Side-chain preferences of a minibinder against an actinomycete sulfurtransferase

A lone tryptophan, set in a helix beside an arginine, distinguished the binding site on this sulfurtransferase from Actinomycetes. The site also took in a short hydrophobic strand, a second, largely charged helix and the neighbouring loops.

Target sequence: MNQFDNSDDGAEGGERGSHAGGTPAALTVDQLLEESRSGLVRVHPSDLEREMAAGALVVDIRPVDQRDRDGEIPGAVVIDRNVLEWRLDPSSAHRLPIADDPARRIVVVCNEGYSSSLAAHTLQRLGLIRATDLIGGFQAWAALRNQSSE

Starting sequence of the 89-residue minibinder: GELEEILEEMEEKLEELEEKFKEKAEAGMSKKEFRKEAYKEIAKVAKKQHKKLKKYMEKHPGSKEAFEALIKMDDFYNDATKKIMKLLN

The predicted pose of the binder on its target:
Amino acid sequence: MNQFDNSDDGAEGGERGSHAGGTPAALTVDQLLEESRSGLVRVHPSDLEREMAAGALVVDIRPVDQRDRDGEIPGAVVIDRNVLEWRLDPSSAHRLPIADDPARRIVVVCNEGYSSSLAAHTLQRLGLIRATDLIGGFQAWAALRNQSSE
Amino acid sequence: GELEEILEEMEEKLEELEEKFKEKAEAGMSKKEFRKEAYKEIAKVAKKQHKKLKKYMEKHPGSKEAFEALIKMDDFYNDATKKIMKLLN
């Protein structure tokens, strides 16, 4: 049985989820994700190599276990999710040397394309106005690559 | 200290891989096989050192030095990847 047909709460509730107590500012995680994505010009997996060739910094935030298991994105820079903001903030003492241009296109890649949307939104709040993420994450990109390289 | 040893070991292992892959490139290993094997071996070294760092962090919660060590591990990883992949030129 599919899991997505069984939604008990409509998106049209207006109130932020089923929280009792009248806290009108709280978002659900799905609402937070939608809000985060509203400012992103997200990259389709088939366009990732083109973005990189055009100068985008492709940032792979997957844990080392996932990279060891599933492989790498050639040309991507690896940044652990736990330090991501410090490595890309142009004013940080821990900034990557290449992260000196707030207008640089940055494409964050996680495994499935969910947490990377939240991360990219946070990077935009740090002034990285062209930060975005990869639709469907590494898995979507790898699936297309395996299909075309066969 | 312990963090310095973890970082030094990672750097040493990655330098060994750089020499290993220099020999493989000189021996004419195919680009596709070279790239696949290099990424796998670099990730394996990183995985081992991250496991040691994780154990350190469990003993020293909130350590600023451990946070900085994680950053340095990413630097070692990215630098080694760049150097090894340049051998394909």

All structures and changes in binding were computed, and none was measured. Each round edited the parent, meaning the best design up to that point. At the outset, binder helix 2 faced the acidic target residues D65, D68 and E72, while helix 3 ran from target W86 and H94 to the strand at V77 to I79.

In round 1, D74H was predicted to weaken binding greatly. In helix 3 of the parent, D74 had rested against target I79 and hydrogen-bonded to the backbone of target D80. The variant could not be placed reliably, perhaps because a ring was too bulky for so close an approach to the backbone. The edit was dropped.

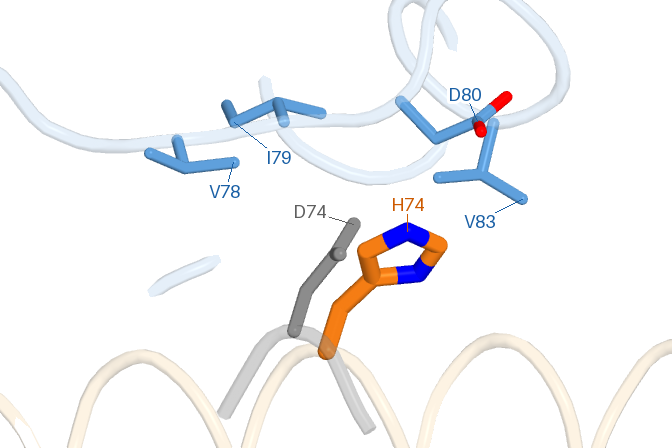
D74H, with the old side chain in gray, the new one in orange and target V78, I79, D80 and V83 in blue. Here and below, any dashes link polar atoms that lie close in one sampled model; the description keeps to bonds found in a majority of the models.

Round 2 paired L70K with Y77R, and predicted binding weakened. Binder K70 kept the leucine's contact with target V83 and formed a salt bridge with target D80. Binder R77 replaced the tyrosine's hydrogen bond to target E72 with a salt bridge, but brought its positive charge near target R67. That repulsion may have outweighed the new pairings, although the edits were not separated. Neither was kept.

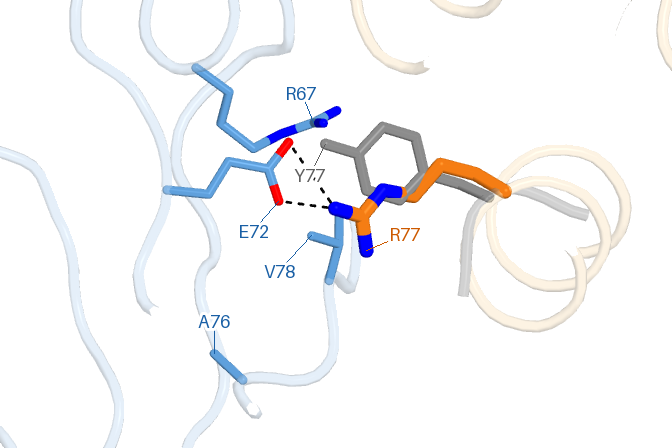
Y77R beside target R67, E72 and V78.

Y77L, made alone in round 3, weakened modelled binding severely and was discarded. The tyrosine had lain against target R67 and V78 while hydrogen-bonding to E72, whereas the leucine variant had no dependable binding mode. A shorter, purely hydrophobic side chain presumably could not serve both the nonpolar surface and the carboxylate.

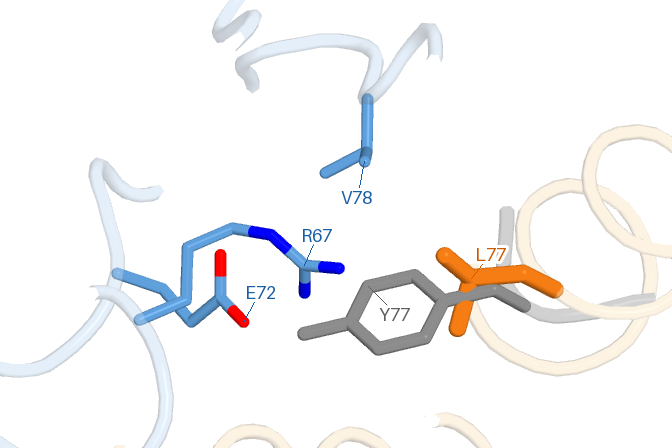
Y77L with target R67, E72 and V78.

Round 4 combined Y39K, K44E and L70G, at a large cost to predicted binding. Binder Y39 had covered target E72 and P74, K44 had only grazed target D68, and L70 had leaned on target D80 and V83. No convincing complex emerged, and the parent stood. Lost packing or the flexibility of glycine within a helix could each have contributed.

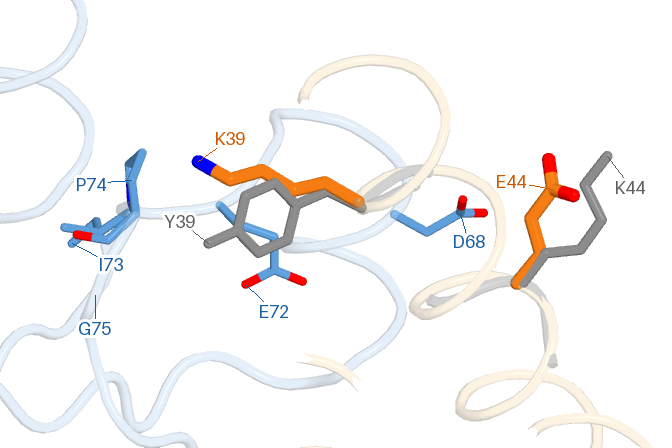
Y39K and K44E, laid onto the parent's pose, near target D68, E72 and P74.

In round 5, A43V was predicted to strengthen binding. The alanine in helix 2 had touched only target D68, while valine also reached target R67, although binder Y77 lost its own contact with that arginine. The extra methyl groups probably filled space against the carbon portions of these charged residues. This variant became the parent.

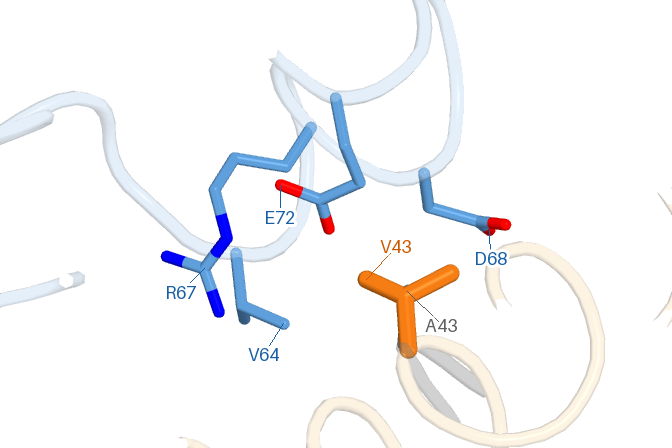
A43V among target V64, R67, D68 and E72.

K47Y, F67I and L70S together weakened computed binding in round 6 and were set aside. Binder Y47 still lay against the target helix but lacked the lysine's salt bridges to target D65 and D68. The smaller I67 and S70 made no lasting contact, giving up the packing around target V83 and W86, and the binder also lost touch with target H94. Both charge pairing and hydrophobic coverage had suffered, so no single edit could be blamed.

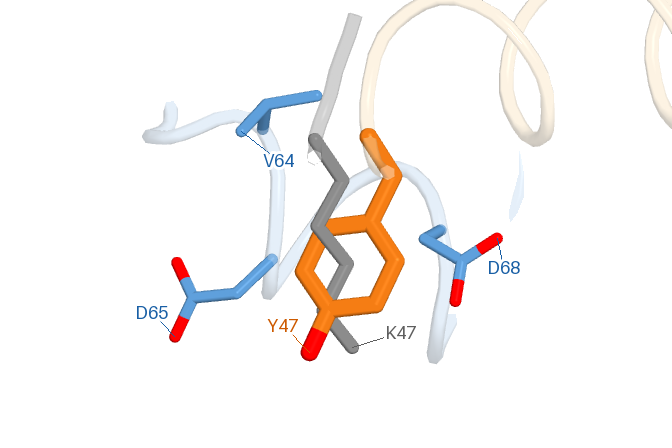
K47Y facing target V64, D65 and D68.

Round 7 introduced V43R, and predicted binding fell sharply. The arginine formed salt bridges with target D68 and E72 and a hydrogen bond to the backbone of target R67, while binder K47 lost its packing against target D68. These mostly favorable contacts did not explain the result. Confining a long, charged side chain may have been costly, and valine was retained.

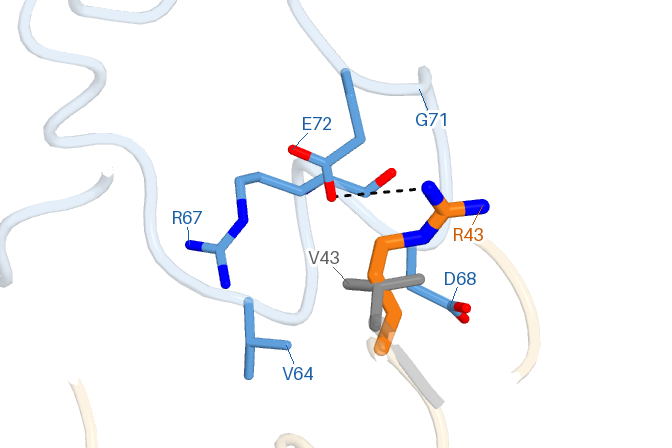
V43R with target R67, D68 and E72.

The edits of round 8, F67T, I71V and D74N, were predicted to weaken binding. Binder T67 scarcely reached target V83 and no longer met W86, while V71 lost target H94. N74 preserved the hydrogen bond to the backbone of target D80 but not the contact with I79. Thinner packing along helix 3 was a plausible cause, and the parent was unchanged.

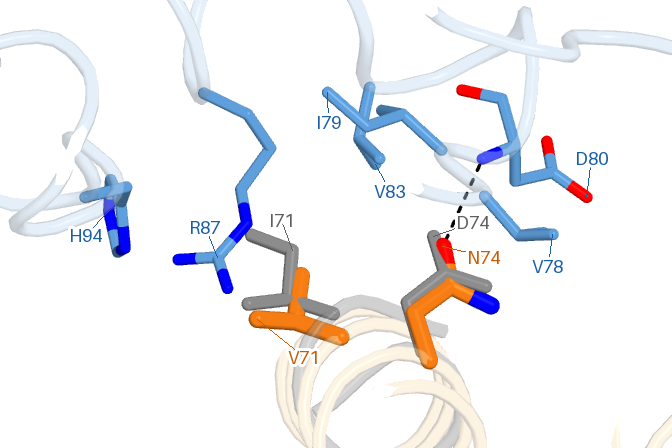
D74N and I71V near target I79, D80, V83, R87 and H94.

E68L, in round 9, left predicted binding essentially unchanged. Leucine rested on target H94 as glutamate had, which suggested that this contact did not depend on charge. The parent kept E68.

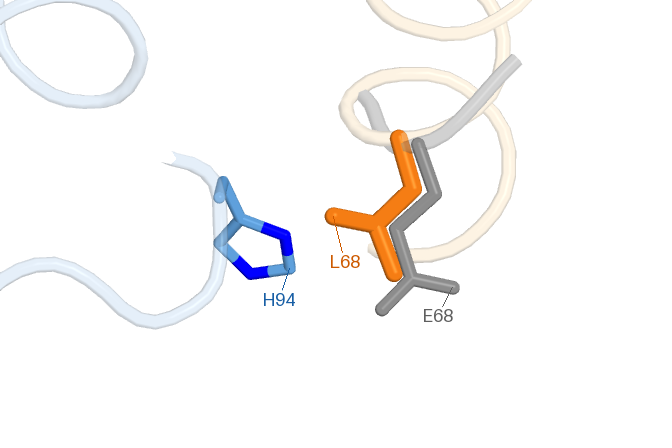
E68L beside target H94.

Round 10 brought D74K and D75Q, which greatly weakened modelled binding and were rejected. The binder's aspartates had engaged the backbone of target D80 and the charge of target R87, respectively, and the variant had no reliable placement. Swapping two acids for a base and an amide probably suited the neighbourhood of that arginine poorly.

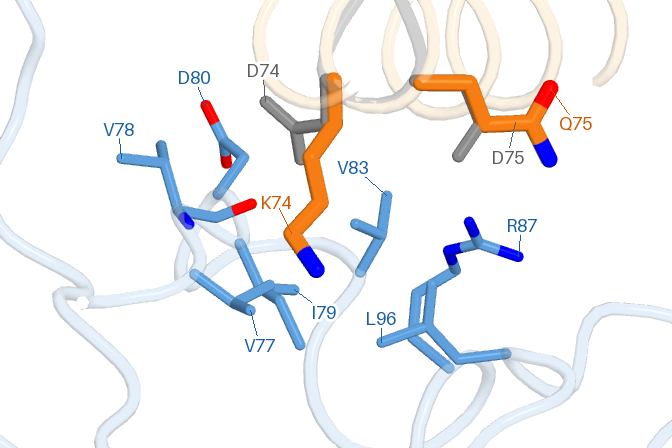
D74K and D75Q, laid onto the parent's pose, with target I79, D80 and R87.

In round 11, V43A, D75L and Y77F produced a steep decline in predicted binding. Together they removed the valine that reached target R67, the acid that paired with target R87 and the hydroxyl that bonded to target E72. With no trustworthy model of the complex, the shares of these losses remained unknown. None of the edits was carried forward.

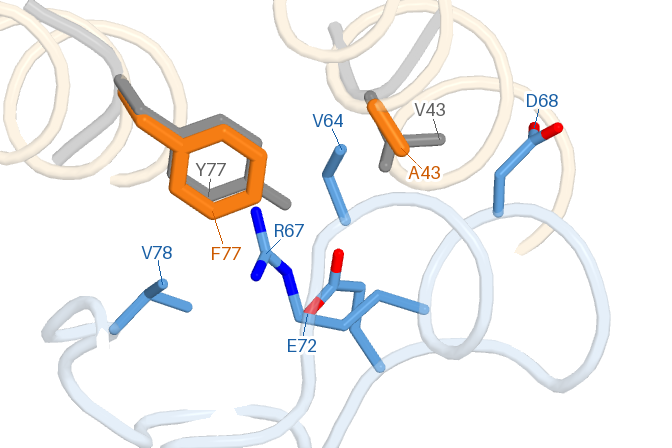
Y77F and V43A with target R67, D68, E72 and V78.

K47R, L70Q and D74V followed in round 12 and were predicted to weaken binding markedly. The variant could not be positioned with confidence, and the parent remained. Arginine conserved the charge facing target D65 and D68, so the likelier causes were a polar glutamine beside target V83 and a valine side chain unable to hydrogen-bond to the backbone of target D80.

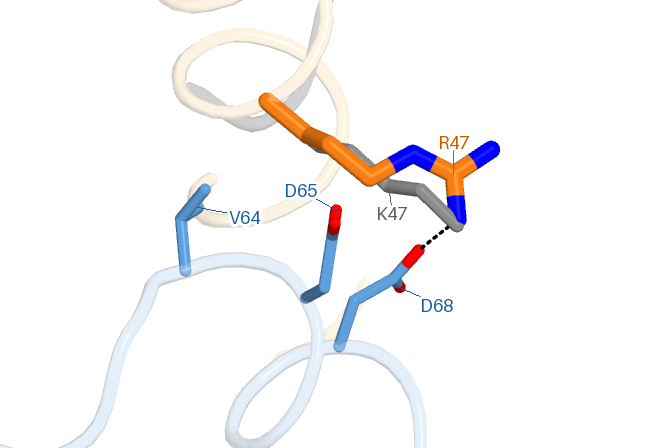
K47R opposite target V64, D65 and D68.

Round 13 joined I42L to I71M, and predicted binding strengthened. Binder M71 kept the isoleucine's contacts with target V83, R87 and H94 and extended to W86, while binder V43 and Y77 gained packing against target E72. The longer, flexible methionine plausibly fitted well against the indole ring. Binder position 42 made no regular target contact before or after, but an indirect contribution could not be excluded. Both edits entered the parent.

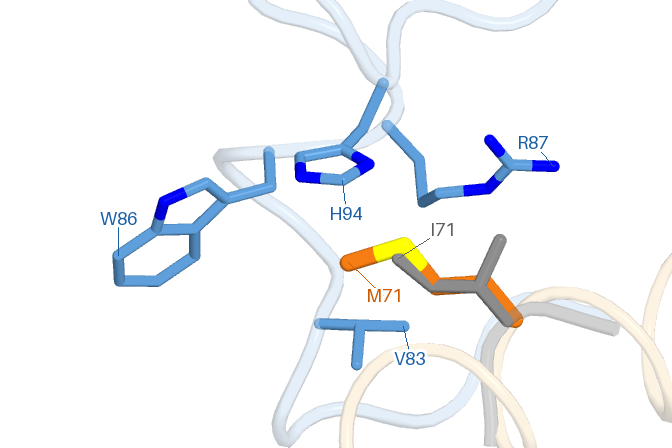
I71M among target V83, W86, R87 and H94.

With H50Y and N78V in round 14, computed binding became much weaker. Binder Y50 met target V64 as histidine had. At binder position 78, valine still touched target V78 but lost the asparagine's hydrogen bond to that residue's backbone, along with the contact to target V77. The lost bond to the strand seemed the likelier cause, and both edits were dropped.

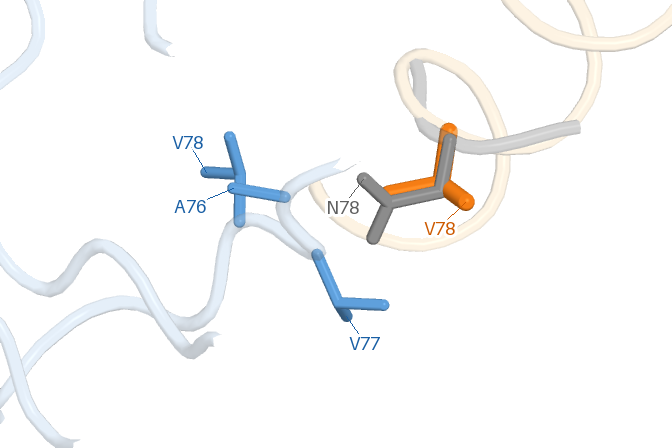
N78V beside target A76, V77 and V78.

Round 15 tested Y77H, which made no appreciable difference to predicted binding. Histidine maintained the hydrogen bond to target E72 and the contact with target V78. Set against the leucine result, this suggested that the position favored a ring able to donate a hydrogen bond. Tyrosine stayed in the parent.

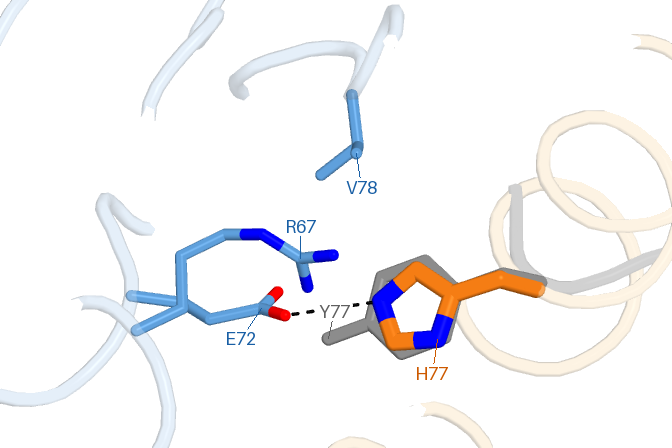
Y77H near target R67, E72 and V78.

M71A and L87F, in round 16, were predicted to weaken binding and were not adopted. Binder A71 reached only target R87, leaving V83, W86 and H94 without the methionine's packing. Binder position 87 stayed off the interface with either side chain, so the truncation at 71 was the more probable explanation.

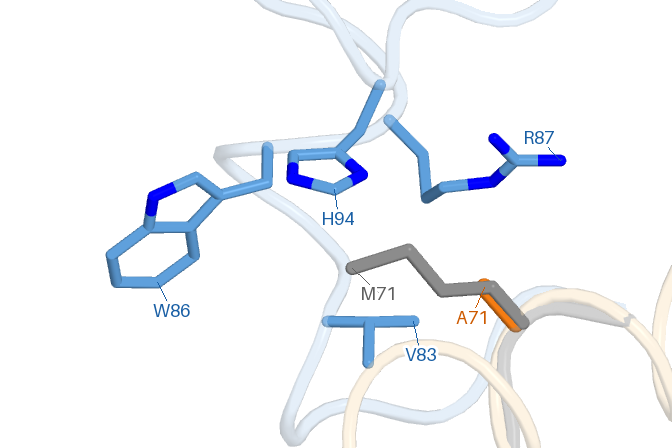
M71A with target V83, W86, R87 and H94.

In round 17, the single edit N78L weakened predicted binding drastically. Leucine merely brushed target V77 and L96 and offered no hydrogen bond to the backbone of target V78. As the two side chains are similar in size, the amide appeared to be what mattered, since even a hydrophobic strand can expose polar backbone groups. Asparagine was retained.

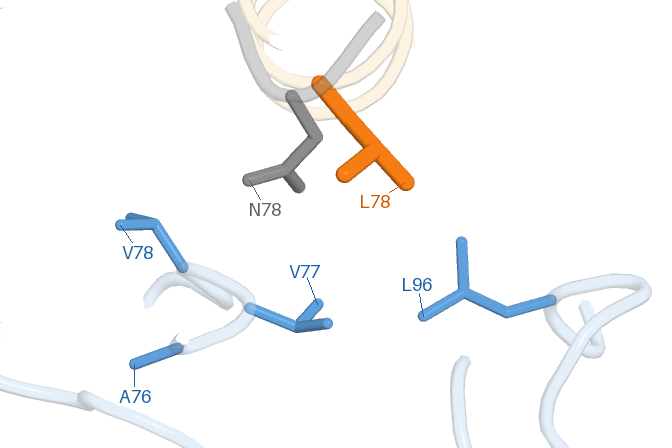
N78L with target V77, V78 and L96.

Round 18 combined L70M, M71L and N78L, and modelled binding was far weaker. The parent's residues had spanned the target from its strand to V83 and W86, but the variant gave no credible complex and was discarded. N78L alone had been enough for a large loss, so little could be inferred about its companions.

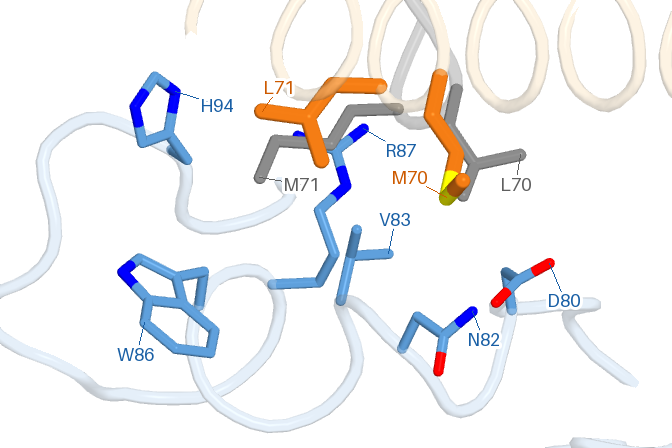
M71L and L70M near target D80, V83, W86 and R87.

In round 19, G1S, H50R and K64E were predicted to strengthen binding. Binder R50 kept the histidine's contact with target V64 and added a salt bridge to target D80, a pairing suited to arginine's length and charge. Binder positions 1, in a loop, and 64, in helix 3, had no persistent target contact in either design. The salt bridge was thus the most direct explanation, though it was not isolated, and all three edits were kept.

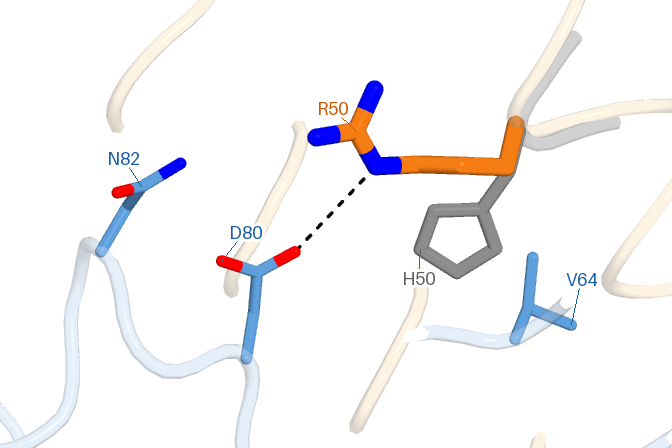
H50R with target V64, D80 and N82.

This variant was the best design overall. It carried G1S, I42L, A43V, H50R, K64E and I71M, had a confidently modelled interface and was predicted to bind far more strongly than the starting design.

Final sequence: SELEEILEEMEEKLEELEEKFKEKAEAGMSKKEFRKEAYKELVKVAKKQRKKLKKYMEKHPGSEEAFEALMKMDDFYNDATKKIMKLLN

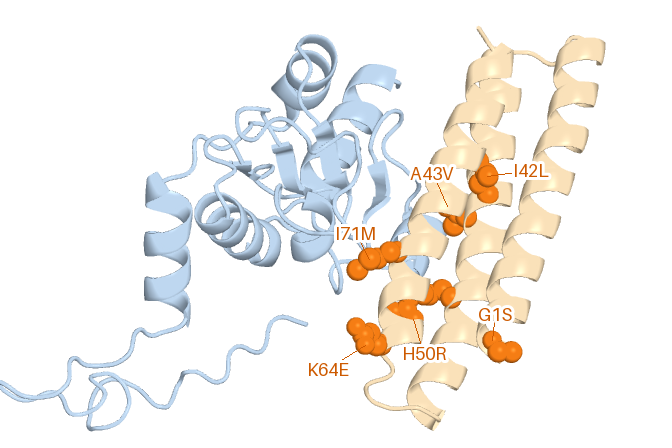
The final complex, with the target in pale blue, the binder in pale orange and the side chains that differ from the start as orange spheres.

Taken together, the predictions favored a binder whose helix 3 met the target backbone with short polar side chains, D74 at target D80 and N78 at target V78, and offered target E72 a hydrogen-bonding ring, tyrosine or histidine, at position 77. The favored designs also covered the patch around target V83 and W86 with large hydrophobic residues, F67, L70 and M71, and paired D75 with target R87, although this evidence came from combined edits. On helix 2, they held Y39 against target P74, a compact valine at 43, and positive residues at 47 and 50 facing target D65, D68 and D80. Binder position 68 tolerated either glutamate or leucine. The predictions argued against arginine at 43, bulky replacements at 74, purely hydrophobic side chains at 77 or 78, and shrinking the residues that covered the tryptophan patch.